Side-chain swaps in a minibinder for a Bacillus transferase

The binder covers a largely helical surface of a Bacillus 4'-phosphopantetheinyl transferase family protein, where aromatic and aliphatic side chains lie beside glutamates and loops with exposed backbone.

Target sequence: MLELYLANITDFSDEQYQTFYKTADSAKTQEINAFRKNEDKQRSLLSNHLLIKLLNVYTQKKIKISKNEYGKKYLTNNEVFFNISHSGNWVLLGISDHEIGVDIEKIEPLDYIGLSTFFSEPEQDYLKSLHIEYLKNEFYRIWTANESYVKFLGKGLSIQLNSFIVPLTKNNNRVLNLSRGSHKKPQIQSFFLEDYSISICNHKFDDLSFNYYNATDELVMLNNKKDALFPEIKLWE

The starting minibinder, 70 residues long: MTEEDDKKLKELLKRLGFEKEVNSNRSFFRLYVFAAKNGITSLDDIDKTAEFFEDLRDVVEELYKKYKGS

Folding the sequences together gives this model.
Amino acid sequence: MLELYLANITDFSDEQYQTFYKTADSAKTQEINAFRKNEDKQRSLLSNHLLIKLLNVYTQKKIKISKNEYGKKYLTNNEVFFNISHSGNWVLLGISDHEIGVDIEKIEPLDYIGLSTFFSEPEQDYLKSLHIEYLKNEFYRIWTANESYVKFLGKGLSIQLNSFIVPLTKNNNRVLNLSRGSHKKPQIQSFFLEDYSISICNHKFDDLSFNYYNATDELVMLNNKKDALFPEIKLWE
Amino acid sequence: MTEEDDKKLKELLKRLGFEKEVNSNRSFFRLYVFAAKNGITSLDDIDKTAEFFEDLRDVVEELYKKYKGS
């Protein structure tokens, strides 16, 4: 089982955010109070609301969330795995019966080649080989793929970005770890949503679907439907 | 950014108590992306760099809280 959920911070009212704040635990409200920008508060509040609401679909037990020694959040009853990411207006939540990492980043102008020097040398060479019209999207795809793998591992800052290679061709979706050959080799699948890059890292992919969570607390399945009322998600090809 | 800029940033991070981040290229990637999004492309621009490091302290603390799950 692998389910992905998307929610947009602009779909919710100030009154709904006040409710999300009032229902959050003290650790979350302390985190919220430390943010300077309202949009950072909104992303964090919506992320928390979405997480608690959707985890209750997957377990009958009381939701308790802890952190491992590296800071990755997990459900203490171990019935499901989750990972969450947000960027710009979007919140992305993944829920699975296996370890999962997710990342979403708004695509913006950057020095893609200069910043890619943090990536593995094969990833750098790949980016340098691209025609200019592909560079922006591929830089962000590799960035979100890298982050999704690090988040899948759940070992925080101990993982160097240049110690592994994410998929660079469409005929291989597995990560290659440069340090040791005996590690698990998870799969990464990447997508584009508007001007955002999304990557998901999991042991293997079955069919996966994106679910849109709207302002009325309704889930709308975003399978390959071409509906103008819902955001279109494009598989990396 | 130059090797001199990297040394300066590492010294700042150590002074602020972020020693784990000094040894993580993932942390430096995120810091350099933040710098780029704020118009800082090198530490040669000392006026922007001074403002960047003061704002960076607050941002680094917020990012640290986010990733440590505070």

All structures and outcomes here are computed, so a model decides each comparison, not an assay. Each mutant carries one or more swaps in the binder, and is made from and compared with the best design so far.

Does F29Y render the binder less effective at binding the target?

Prediction: Yes, less effective. F29, in the binder's second helix, nestles among the target's L115, F118, F119, F139, W143 and L161. Tyrosine adds a hydroxyl that is probably costly to bury in this oily pocket, though the mutant cannot be placed reliably on the target. F29 stays.

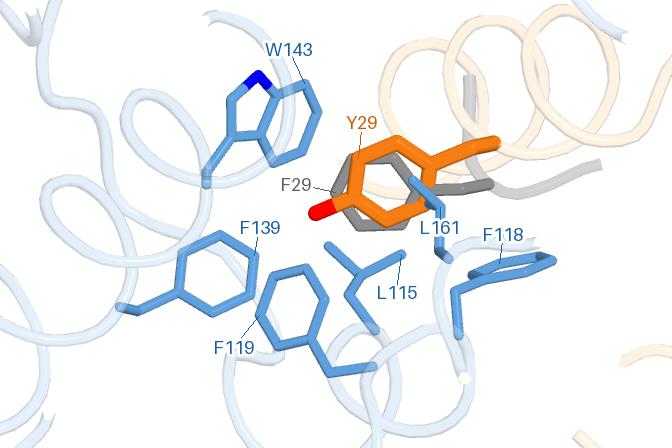
F29Y, with the old side chain gray, the new one orange, and target residues L115, F118, F119, F139, W143 and L161 blue. These views use one predicted model apiece and draw its polar contacts as dashes; the text counts only contacts that most of the models share.

Does N25D hurt binding?

Prediction: Yes, it hurts. N25, also in the second helix, hydrogen-bonds to the target's backbone at F118 and L161. Aspartate is similar in shape, but its charged side chain cannot donate a hydrogen bond. That may explain the loss, although the mutant's position is too uncertain to check. N25 stays.

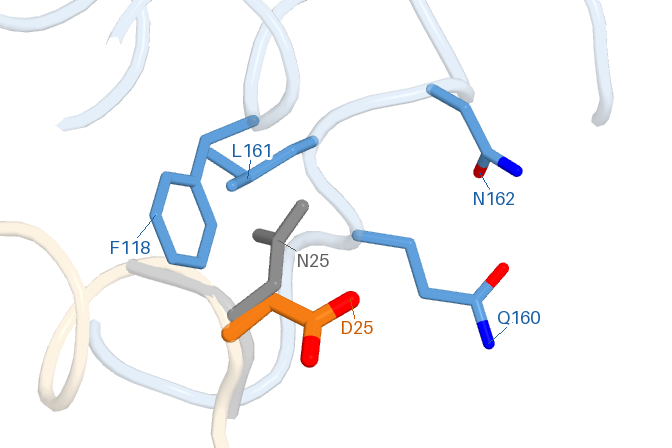
N25D beside target residues F118, Q160, L161 and N162.

With N25L, would you call the result a stronger or weaker binder?

Prediction: Weaker. Again no trustworthy complex emerges. Leucine's side chain cannot replace asparagine's hydrogen bonds, and extra hydrophobic surface apparently does not compensate. The starting design stands.

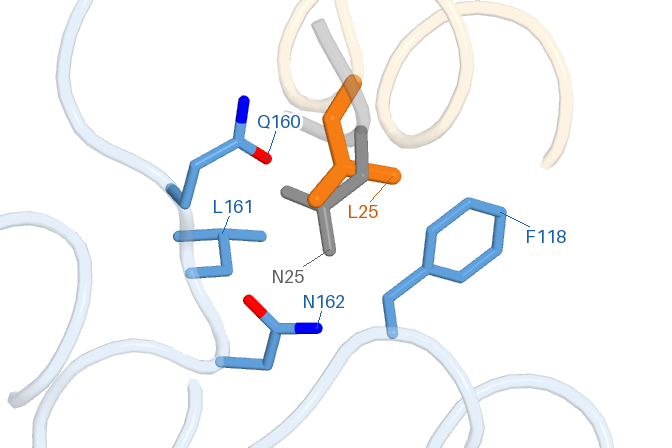
N25L beside target residues F118, Q160, L161 and N162.

After L56N, how well does this binder bind?

Prediction: Probably better than before. Neither side chain at this third-helix position holds a steady contact with the target, so direct contacts do not explain the gain. The binder shifts: its R30 gains a salt bridge to target E105 and packs against W143, and its Y64 reaches target L157, while its E21 and N23 lose contacts. L56N is carried forward.

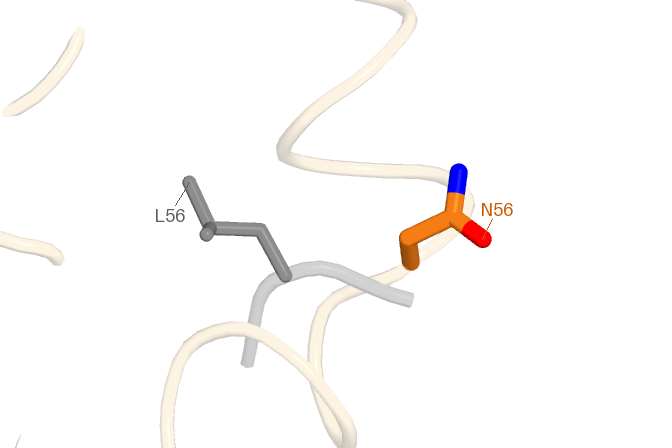
L56N, with no target residue near enough to draw.

Does Y64L reduce the binder's affinity for the target?

Prediction: No, it leaves it about as is. Y64, in the third helix, rests on target L157, which the shorter leucine only grazes. The binder shifts, gaining contacts with target F35 and R36 but losing others, including the salt bridge to E105. These changes may offset one another. Y64 stays.

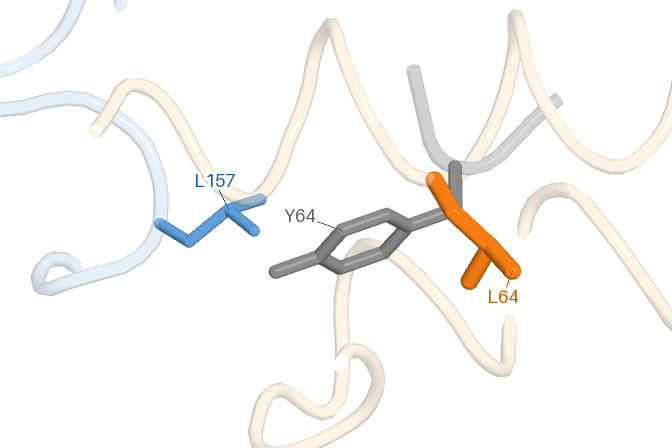
Y64L beside target residue L157.

Does F28R make the binder less effective at binding?

Prediction: No, more effective. F28, in the second helix, lies against target F118, whereas arginine hardly reaches it, so the local contact does not explain the result. The benefit may come from elsewhere: binder M1 now meets F118, and binder E21 and N23 regain contacts with target L157 and Q160, although other contacts lapse. F28R is kept.

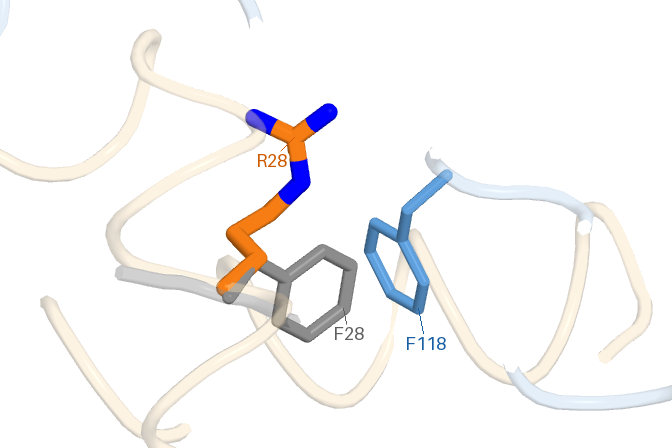
F28R beside target residue F118.

Does R26L hurt binding?

Prediction: No, it helps. R26, in the second helix, forms a salt bridge with target E147 and touches V150 and L161. Leucine gives up the bridge, keeps both nonpolar neighbours and adds target L157. A compact hydrophobic side chain seems to suit this patch better than a long charged one. R26L joins the best design so far.

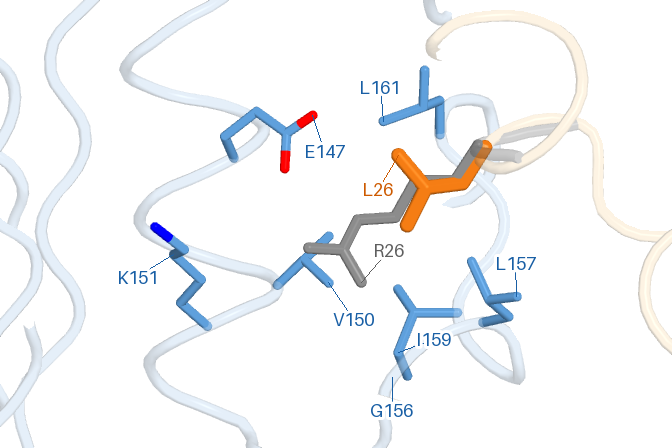
R26L among target residues including E147, V150, L157 and L161.

With Y67F, is the result a stronger or weaker binder?

Prediction: Neither; comparable to before. Y67, in a loop near the binder's C-terminus, leans on target G156. Phenylalanine only brushes G156 and L157, which suggests that the hydroxyl and the closer contact add little in this design. Y67 stays.

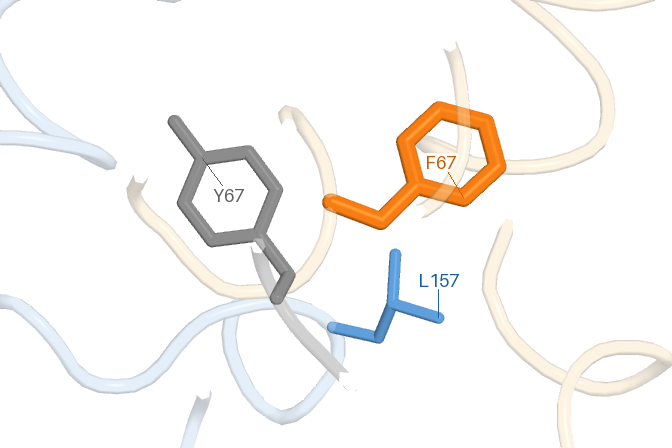
Y67F near target residue L157, with the old binder overlaid on the new pose.

After M1R and Y32F together, how well does this binder bind?

Prediction: Probably about as well as before. At the binder's N-terminus, arginine loses methionine's packing on target F118 and its backbone hydrogen bond with G114. In the second helix, F32 touches target L115 and F118 just as Y32 does. Neither the terminal contacts nor the hydroxyl looks essential, though the swaps could mask each other. Neither is kept.

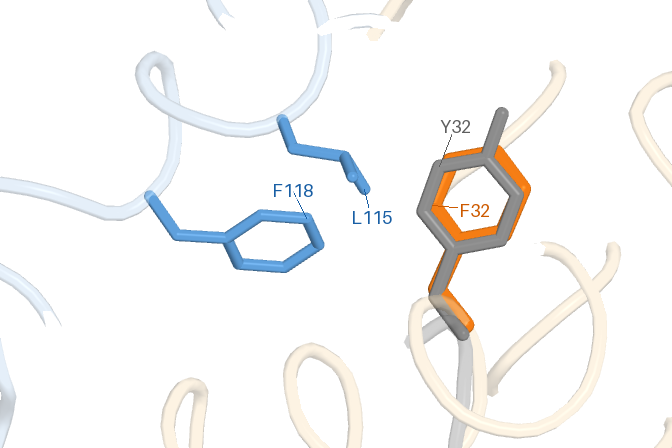
Y32F beside target residues L115 and F118.

Do S27Q and D58Y together reduce the binder's affinity?

Prediction: Yes, they reduce it. Position 27, in the second helix, touches target L157 either way. D58, in the third, lies against target F35 and R36 and hydrogen-bonds to the R36 backbone, whereas tyrosine rests on A34 instead. Losing that bond may outweigh removing a negative charge near target D40, but the bulkier glutamine could also be responsible. Both are dropped.

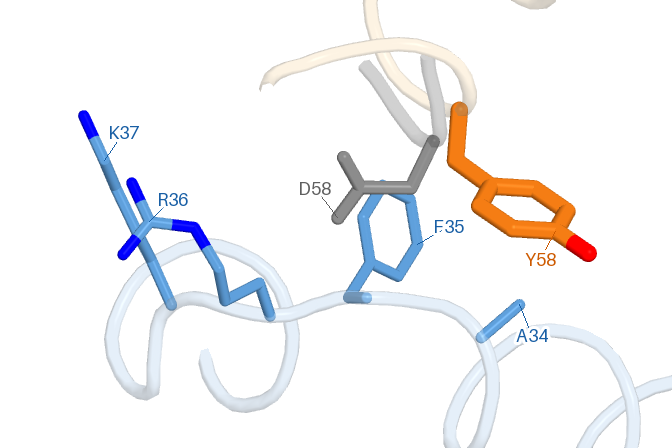
D58Y beside target residues A34, F35, R36 and K37.

Does F29M render the binder less effective at binding?

Prediction: Yes, less effective. Methionine reaches the same pocket residues as phenylalanine, plus target L115, while binder V33 and K37 lose touch with target W143. A flexible chain probably fills this aromatic pocket less well than a rigid, flat ring. F29 stays.

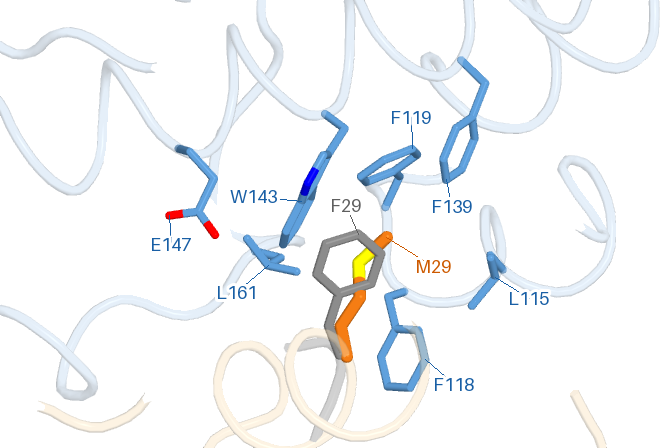
F29M among target residues including L115, F118, F119, F139, W143 and L161.

Do S27A and A36Q together hurt binding?

Prediction: No, they help. Both sit in the second helix. A27 keeps serine's contact with target L157. Where A36 scarcely reaches target L110, glutamine extends to hydrogen-bond with the backbone of D111 and lie against L115. That reach is a plausible benefit, but alanine also favors a helix and suits a nonpolar neighbour, so neither swap can take sole credit. Both are carried forward.

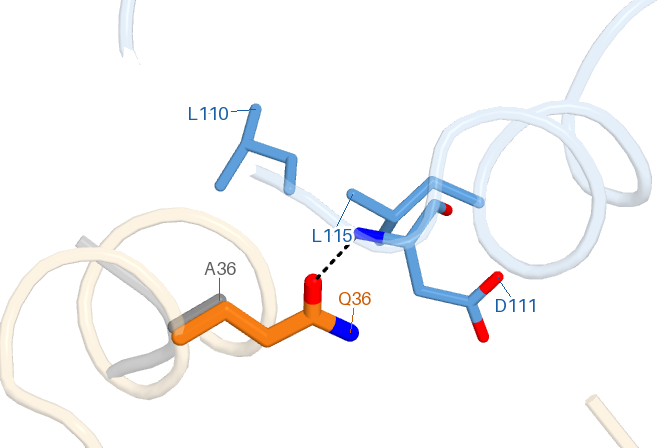
A36Q beside target residues L110, D111 and L115.

With M1Q, would you call the binder stronger or weaker?

Prediction: Neither; comparable to before. The binder's first residue trades packing on target F118 for hydrogen bonds with D111 and T117 and a contact with G114. A chain end is often mobile and well hydrated, so such bonds may bring little net gain. M1 stays.

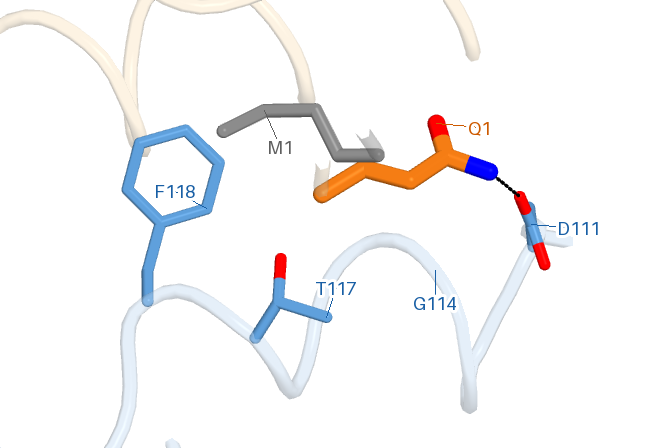
M1Q beside target residues D111, G114, T117 and F118.

After N25L and F29I together, how well does this binder bind?

Prediction: Probably far less well than before. L25 touches target F118 but loses asparagine's hydrogen bonds to the target backbone. I29 keeps only F118 and W143 of the target pocket, and the smaller, branched side chain probably leaves it underfilled. N25L is unfavorable alone in the starting design, but each swap's share of this loss is unknown. Both are dropped.

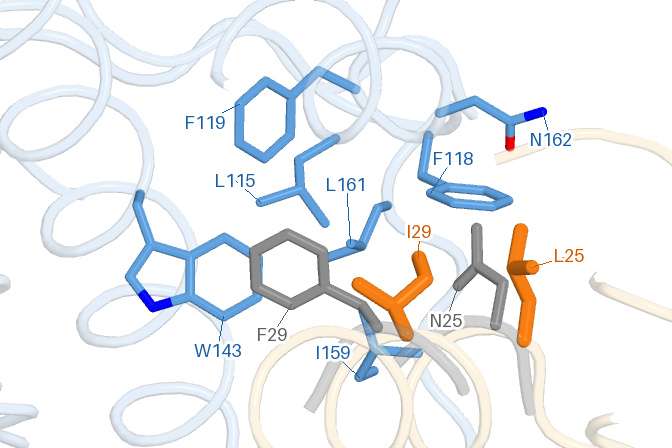
N25L and F29I among target residues including L115, F118, F119, W143 and L161.

Does F29Y, now made in the best design so far, reduce affinity?

Prediction: Yes, it reduces it. Tyrosine touches the same target residues as phenylalanine, and binder K37 even gains a salt bridge to target E108, so the contacts alone do not explain the loss. The likely cost is again a hydroxyl buried without a partner. F29 stays.

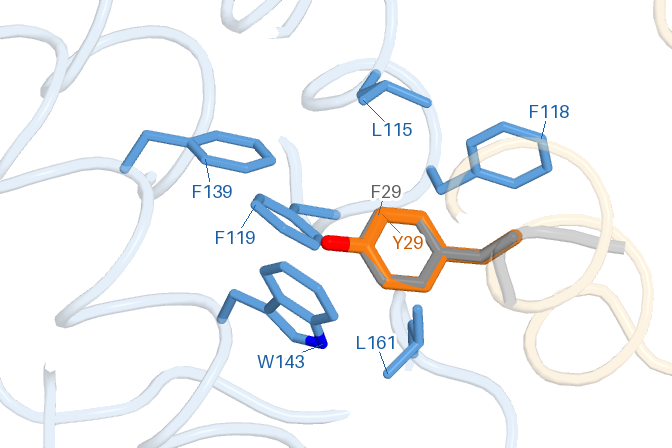
F29Y among target residues L115, F118, F119, F139, W143 and L161.

The best design overall carries R26L, S27A, F28R, A36Q and L56N, and is predicted to bind far better than the start, with a confidently modelled interface.

Its sequence: MTEEDDKKLKELLKRLGFEKEVNSNLARFRLYVFAQKNGITSLDDIDKTAEFFEDNRDVVEELYKKYKGS

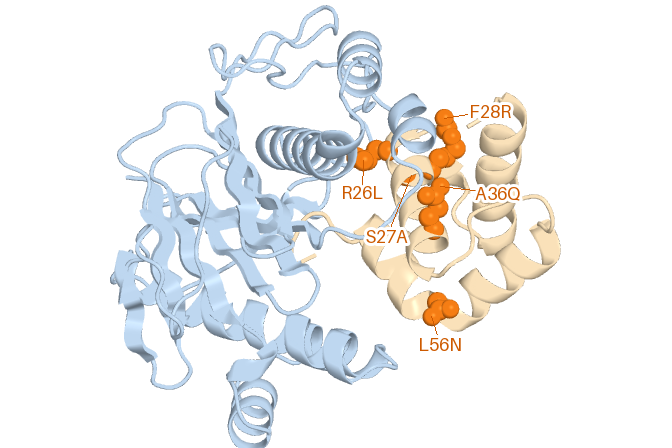
The final complex, with the target pale blue, the binder pale orange, and side chains that differ from the start as orange spheres.

For this target, the predictions favor an interface built around the binder's second helix. Position 29 calls for phenylalanine in the pocket lined by target F118, F119, F139 and W143, and position 25 for asparagine, whose amide bonds to the target backbone. Leucine suits position 26, against target V150, L157 and L161, while binder R30 pairs with target E147. Alanine at 27 and glutamine at 36 are favored as a pair. Arginine at 28 and asparagine at 56 are favored for less clear reasons, though in the final model they touch target F118 and hydrogen-bond to target R36, respectively.

Binder positions 1, 32, 64 and 67 appear tolerant of the swaps tried. The predictions argue against tyrosine or methionine at 29 and aspartate or leucine at 25, against combining S27Q with D58Y, and most strongly against combining N25L with F29I.